Side chains at the interface of a minibinder and ScsB

A tryptophan sits in a loop just ahead of two closely spaced cysteines, its broad indole ring available to a binding partner. It belongs to our target, ScsB (suppressor for copper sensitivity B), a membrane protein from Enterobacterales. The binder is an 89-residue miniprotein that meets this site mainly with its second and third helices. All structures and effects on binding described here come from a prediction model, and none from a laboratory measurement.

The target sequence used here: MVAGAVAFVAQQDGGPRRDRVNWQPLSEQAIASALAEHKRVFIDVTADWCVTCKANKYNVLLRDDVQQALLAPDVVALRGDWSRPSADISQFLTARGSAAVPFNQIYGPELPQGQILPALLDREQLIATLSAAKGK

The starting binder: SKDETLRTQVRIGEILHRTFKRLARRTDSAEFKLMFNSFAREMTEAVQMAESLLANGHPDKDVFIDIIGSTLQDFIDFIEDYLENYPND

A model of the two together, with the target as the first chain:
Amino acid sequence: MVAGAVAFVAQQDGGPRRDRVNWQPLSEQAIASALAEHKRVFIDVTADWCVTCKANKYNVLLRDDVQQALLAPDVVALRGDWSRPSADISQFLTARGSAAVPFNQIYGPELPQGQILPALLDREQLIATLSAAKGK
Amino acid sequence: SKDETLRTQVRIGEILHRTFKRLARRTDSAEFKLMFNSFAREMTEAVQMAESLLANGHPDKDVFIDIIGSTLQDFIDFIEDYLENYPND
Repeated sequence: MVAGAVAFVAQQDGGPRRDRVNWQPLSEQAIASALAEHKRVFIDVTADWCVTCKANKYNVLLRDDVQQALLAPDVVALRGDWSRPSADISQFLTARGSAAVPFNQIYGPELPQGQILPALLDREQLIATLSAAKGK
Repeated sequence: SKDETLRTQVRIGEILHRTFKRLARRTDSAEFKLMFNSFAREMTEAVQMAESLLANGHPDKDVFIDIIGSTLQDFIDFIEDYLENYPND
């Protein structure tokens, strides 16, 4: 509980939204391992300099329903950080036909090839795609 | 005023966009070329966001002004660091 910060923000428009997702480092091996365990994978490639990433975070990723979907026990949340030059991040994006952040992708037993999401995230589409990726 | 802040953000974003496009053309580094083109794309998004807030308003206008502002500052900081560490690019 952050009582002091909550009291200050309540004067302005309500409390800040908190990221409760346990983001793990992005790697091809982490994706493969999660799929071998019949889990869904949510990939977020982001950067501190990325205005669109910050907008997606505020509008979508920090929303309660999206947070609950990403916290599901069969979802592995992986984050790549492109705040500084990184050959690993560049190669990951290039392999998927991307040259930019934000980049989001969903894998799962029913989406083994991965589905790339639009750069501007849609909350309902994200939840629906996660649901569609789930195994039976 | 908030509108004056947004107009300033548009101007800064337009300047940074041109700067990053120029840097992308001049660098011999494939990695920096990709990054500078990405930075230019982000400046286009930031400018469009600021322009929409000016034209249409938004109930969370202050939040987006802060998002744009912190992003522009991060790019300015990046340019200063880049020029200090890669003076010949």

Each mutant is made from the best design so far, which we call the parent sequence, and is compared with it.

Binder T71, in helix 3, rests against target V51 and hydrogen bonds to target K54. What happens with T71F? The mutant comes out far behind in the prediction, and the model cannot place it reliably on the target. A plausible reading is that a phenyl ring is too large for the space threonine occupies, and it has no hydroxyl to offer the lysine.

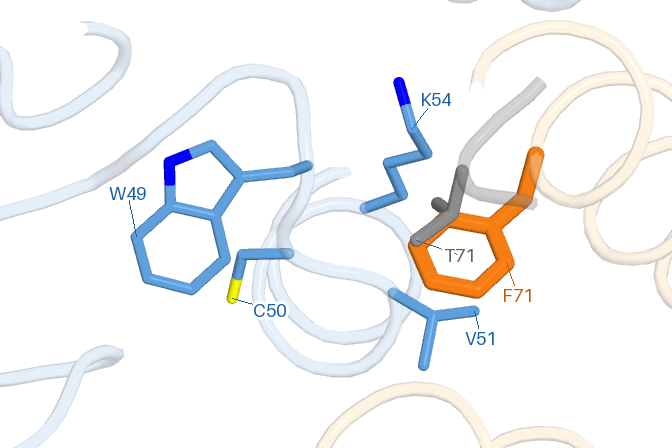
T71F with target W49, V51 and K54, showing the old side chain in gray, the new one in orange and target residues in blue. The close-ups each come from a single predicted structure, whose polar contacts are dashed; the discussion ignores those that don't recur across predictions.

In helix 2, binder L34 lies against target W82 and A99. How does L34M, one hydrophobic side chain for another, compare? It is predicted to improve binding, and the mutant becomes the parent sequence. Methionine keeps those neighbors and also reaches target S90 and L93, although binder E31 loses its hydrogen bond to S90. The longer, unbranched chain probably follows this surface more closely.

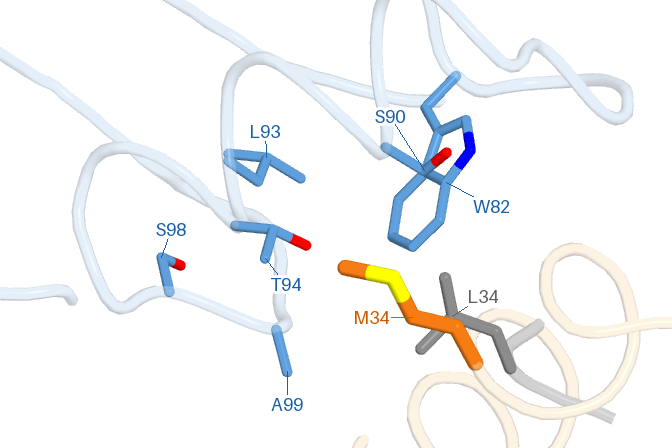
L34M among target W82, S90, L93 and A99.

Binder D60, in a loop, both leans on target Y58 and hydrogen bonds to it. What does D60N do, keeping the shape while removing the charge? The mutation is computed to be unfavorable. Asparagine only grazes target Q12 and Y58, and the hydrogen bond is gone, suggesting that the tyrosine hydroxyl prefers a carboxylate, the stronger acceptor.

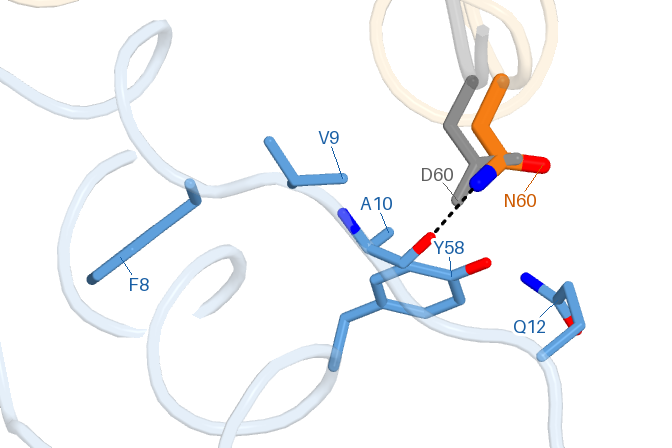
D60N with target Q12 and Y58.

Binder S70, in helix 3, hydrogen bonds to target K54. How does S70I fare? It comes out behind in the prediction. Isoleucine contacts target A5 and no longer engages K54. A larger, nonpolar group may be a poor neighbor for the charged end of that lysine.

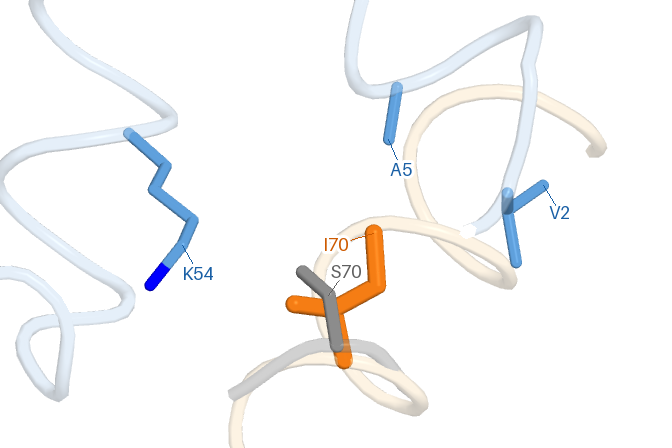
S70I beside target A5 and K54.

Return to binder M34, which touches target W82, S90, L93 and A99. What should we expect from M34I? This change is predicted to impair binding. Isoleucine retains only W82, and binder M35, S38 and R41 lose contacts with target W49, A99 and A100, respectively. Shorter than methionine and branched next to the backbone, it likely lacks the reach and may shift how the helix sits.

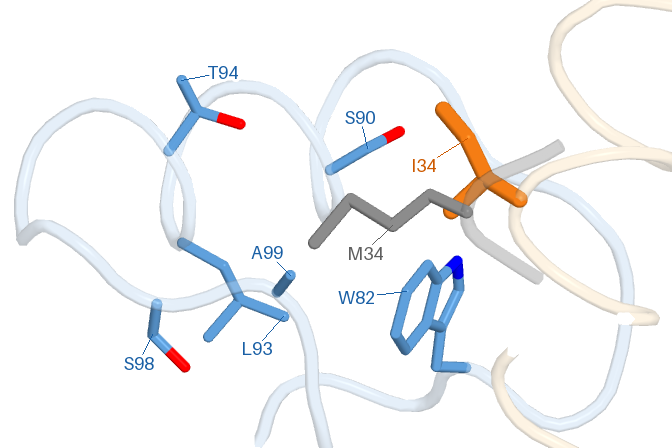
M34I with target W82, S90, L93 and A99.

What if S70W replaces the binder serine that bonds to target K54 with an indole ring? The mutation is expected to reduce affinity sharply. Tryptophan just brushes target A5, and the salt bridge between binder D74 and target K54 disappears. Bulk here seems to disturb the polar arrangement around the lysine, more severely than isoleucine does.

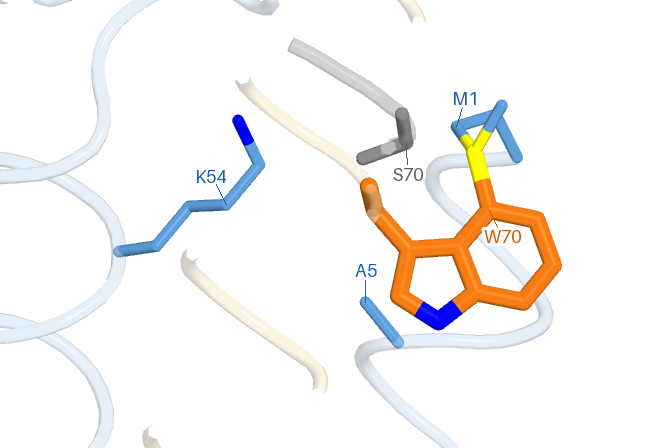
S70W near target M1, A5 and K54.

Binder H58 sits in a loop and has no consistent partner on the target. Where does H58I land? It falls behind the parent sequence in the prediction. Isoleucine finds no lasting partner either, while binder R41 trades its contact with target A100 for a hydrogen bond to the backbone of target A99. These contacts do not explain the result.

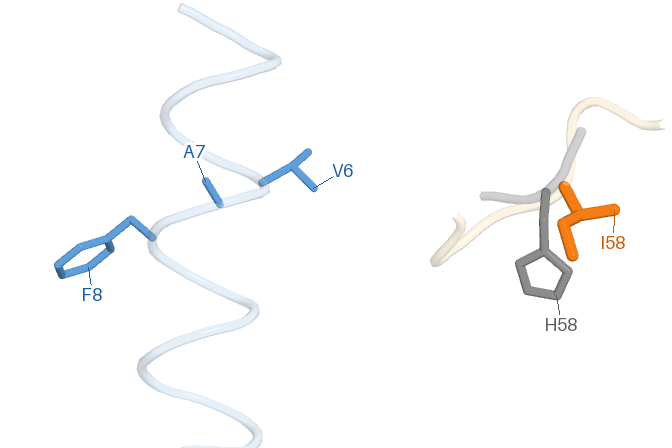
H58I with target V6, A7 and F8.

Binder E45, in helix 2, only skims target V51 and T52. What comes of making it hydrophobic with E45L? The change is computed to be unfavorable. Leucine makes only glancing contact with T52, while binder I67 gains contact with target V51. Leucine appears to find little to bury itself against, but the contacts give no clear cause for the decline.

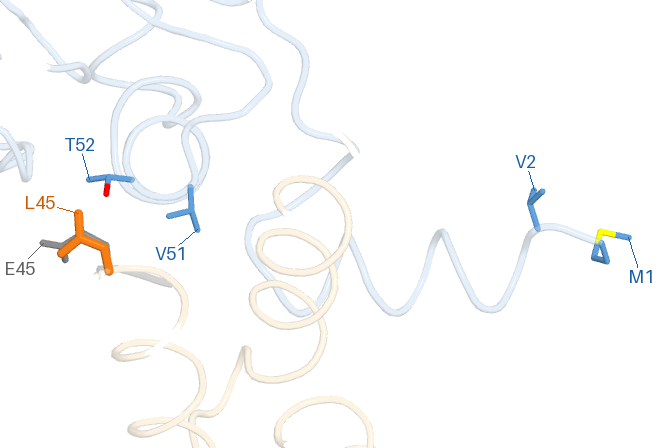
E45L beside target V51 and T52.

Binder E42, also in helix 2, lies along target W49 and C50 and hydrogen bonds to the backbone of target V51 and T52, as well as to the T52 side chain. What is the effect of E42I? It is predicted to impair binding severely. Isoleucine touches W49, C50 and V51 but makes none of those hydrogen bonds. Binder E45 now bonds to T52 and binder A46 meets V51, while binder M35 leaves W49. Backbone amides at the start of a helix are natural partners for a carboxylate, and nonpolar contact apparently cannot substitute.

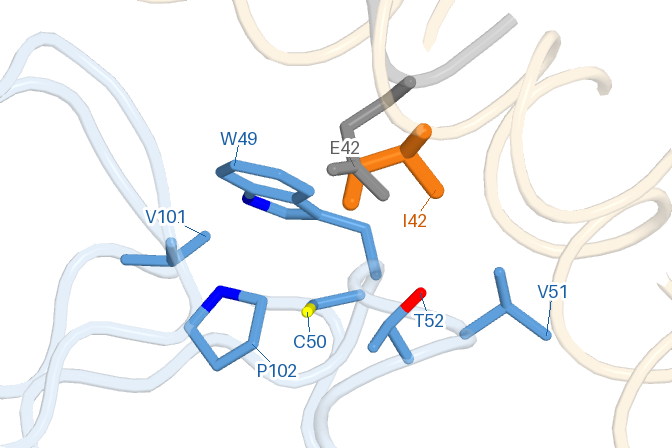
E42I with target W49, C50, V51 and T52.

Consider again binder E45 and its faint contact with target V51 and T52. How does the much larger side chain of E45W do? The prediction is essentially unchanged, and the parent sequence stays. Tryptophan settles against target T52 and L120, so added contact need not bring a computed gain.

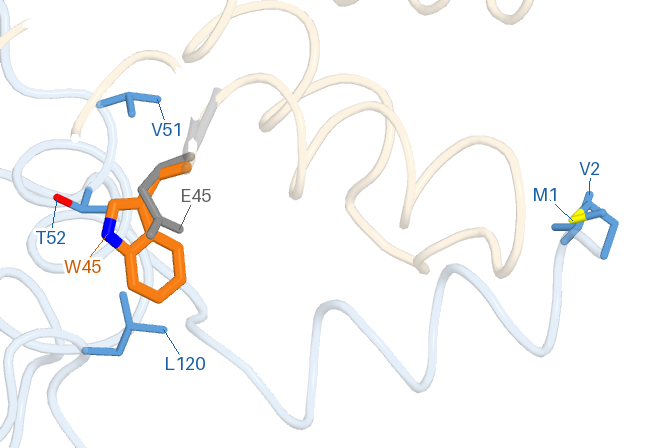
E45W with target V51, T52 and L120.

Binder F64, in helix 3, presses against target A55 and Y58. What follows when F64M exchanges the ring for a flexible chain? The mutation is computed to be strongly unfavorable. Methionine keeps Y58 but loses A55. The flat, rigid ring probably fills the space between these residues in a way that a slender chain cannot.

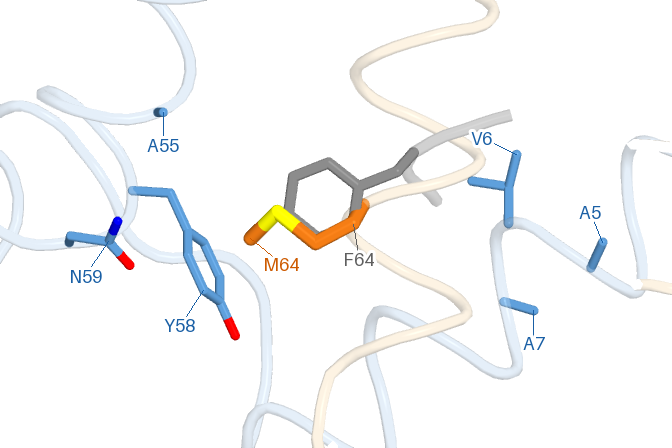
F64M beside target A55, Y58 and N59.

Binder F39, in helix 2, meets target W49, the tryptophan we began with. What does F39A do by cutting that side chain down to a methyl group? It comes out far ahead in the prediction and joins L34M in the parent sequence. Alanine still touches W49. Binder E31 gains a hydrogen bond to target W82 and contact with target S90, and binder S38 exchanges its bond to the target A99 backbone for contact with A100. Binder M34 and M35 lose touch with S90 and W49, respectively. The phenyl ring may have crowded the tryptophan, so that removing it lets helix 2 settle differently.

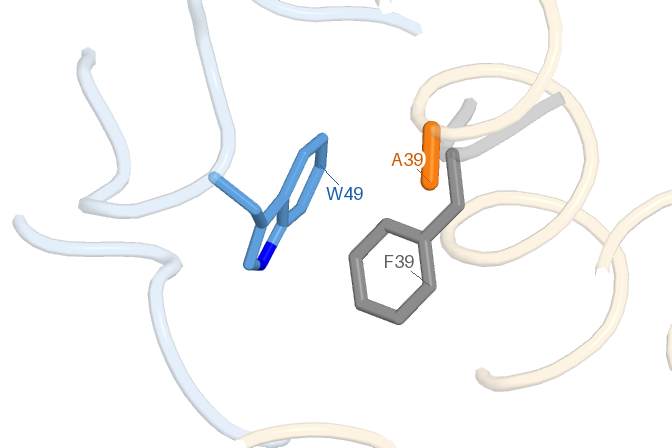
F39A next to target W49.

In this parent sequence, binder E45 rests on target V2 and hydrogen bonds to its backbone. How does E45I compare? The two come out about level in the prediction, so glutamate stays. Isoleucine and binder E42 both contact target V51, and binder M35 regains target W49, while binder M49 and H58 let go of target V2 and V6. The gains and losses may cancel, though the contacts leave unclear why leucine fares worse than its own parent.

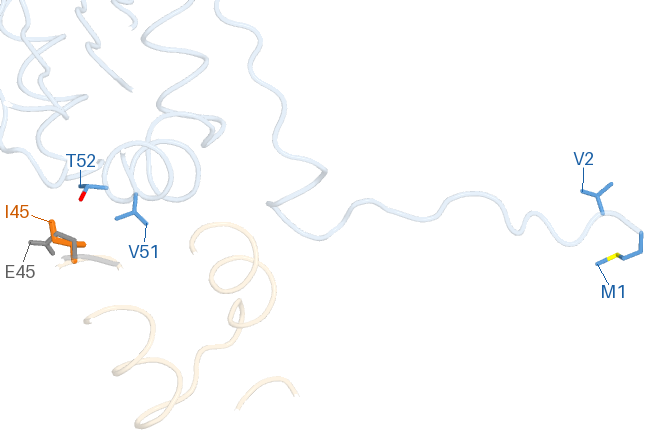
E45I with target V2, V51 and T52.

Binder S70 still hydrogen bonds to target K54. What happens when S70D puts a negative charge there? The mutation is computed to be roughly neutral and is not kept. Aspartate hardly reaches the lysine and forms no salt bridge. Since the hydrogen bond can go at little apparent cost, the trouble with isoleucine and tryptophan more likely lies in their bulk or nonpolar character.

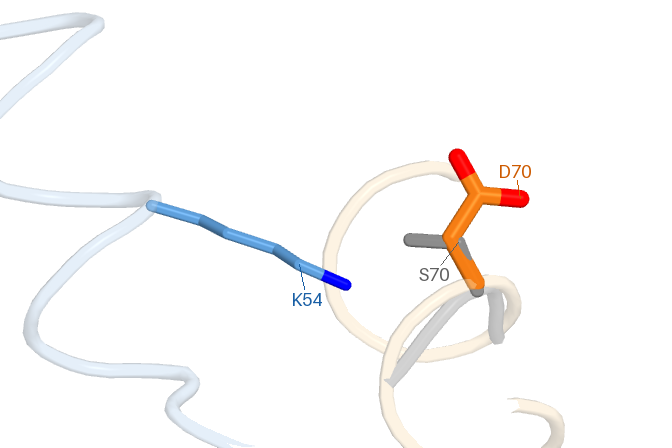
S70D beside target K54.

Binder M35, in helix 2, nestles against target W82, R84 and P85. What would you expect of M35W? It is predicted to impair binding. Tryptophan keeps those neighbors, adds target W49 and S83, and hydrogen bonds to the W82 backbone. Meanwhile binder E31 shifts from target W82 and S90 toward A87, and binder S38 loses target W49. The large ring may make its own contacts at the expense of the fit around it.

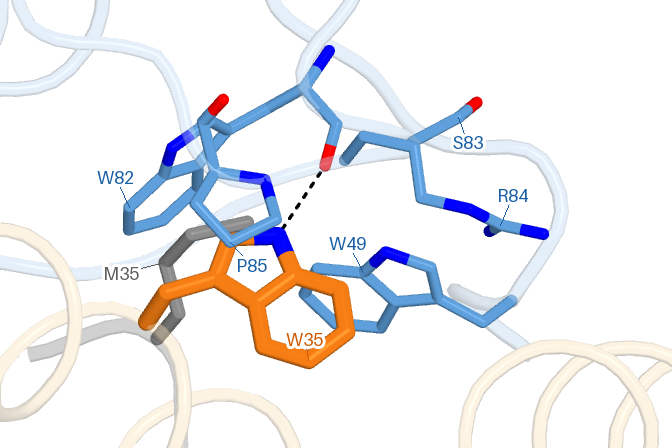
M35W among target W49, W82, S83, R84 and P85.

Binder F75 contacts target W49 from helix 3. Which way does F75A go? It is expected to enhance affinity and is carried into the parent sequence. Alanine scarcely meets W49, binder I67 gains contact with target Y58, and binder T71 loses its hydrogen bond to target K54. As at binder position 39, making room around the tryptophan plausibly lets the helix sit better.

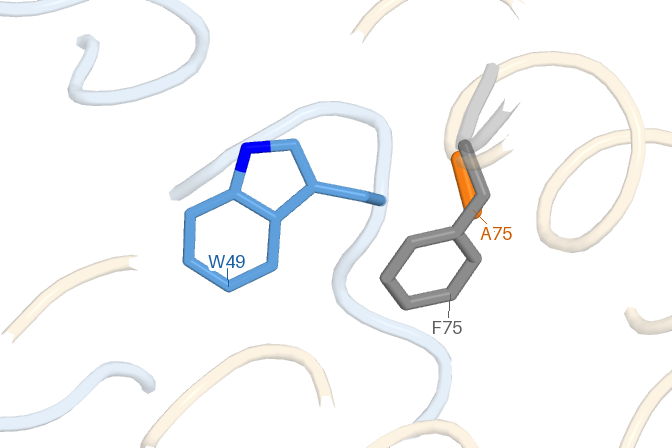
F75A next to target W49.

With both alanines in place, binder M35 still lies against target W82, R84 and P85. What about M35I? Predicted binding is about the same, and methionine is retained. Isoleucine holds those contacts and adds target W49, while binder E31 trades its hydrogen bond to W82 for one to the backbone of target A87. E31 makes a similar shift with M35W, so the size of tryptophan seems the likelier cause of that mutant's setback.

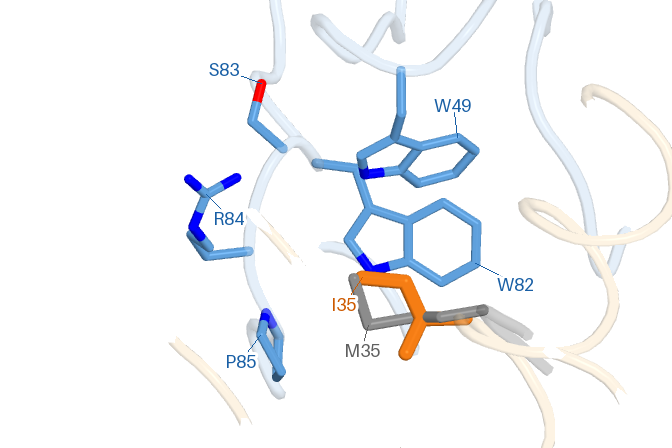
M35I with target W49, W82, R84 and P85.

The best design of the series carries L34M+F39A+F75A. It comes out far ahead of the starting binder in the prediction, and its interface is modelled with confidence.

Its sequence: SKDETLRTQVRIGEILHRTFKRLARRTDSAEFKMMFNSAAREMTEAVQMAESLLANGHPDKDVFIDIIGSTLQDAIDFIEDYLENYPND

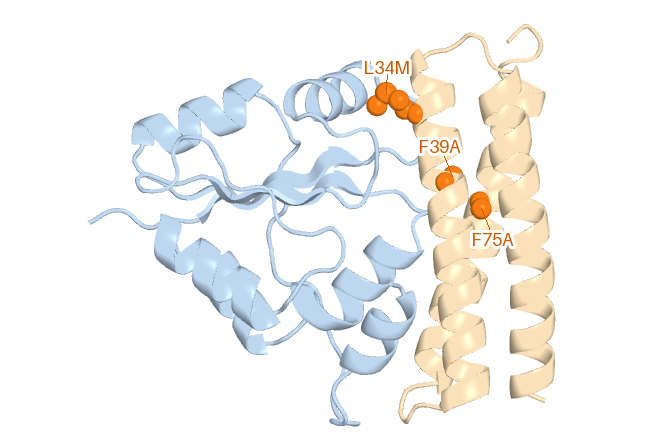
The whole final complex, with the target in pale blue, the binder in pale orange and the side chains of L34M+F39A+F75A as orange spheres.

What, then, does this target want from a binder? Around target W49, the predictions favor room, with alanine preferred to phenylalanine at binder positions 39 and 75. Next to that tryptophan, they favor glutamate at binder position 42, bonding to the backbone of target V51 and T52. Against target W82, they prefer methionine to leucine or isoleucine at binder position 34, and a medium-sized hydrophobic residue, methionine or isoleucine, at 35. Target Y58 is best served in the models by an aspartate at binder position 60 and a phenyl ring at 64. Near target K54, the predictions favor small polar side chains: serine or aspartate at binder position 70 and threonine at 71. Salt bridges from binder D74 to target K54 and from binder D81 to target R84 also appear in the modelled interface, though no mutant tests them directly.

The predictions argue against large rings at binder positions 35, 70 and 71, against isoleucine at 58 and 70, and against giving up the carboxylates at 42 and 60. They show no benefit from a hydrophobic residue at binder position 45. Overall, they favor side chains sized to the available space, with acidic groups kept where the target offers them hydrogen bonds.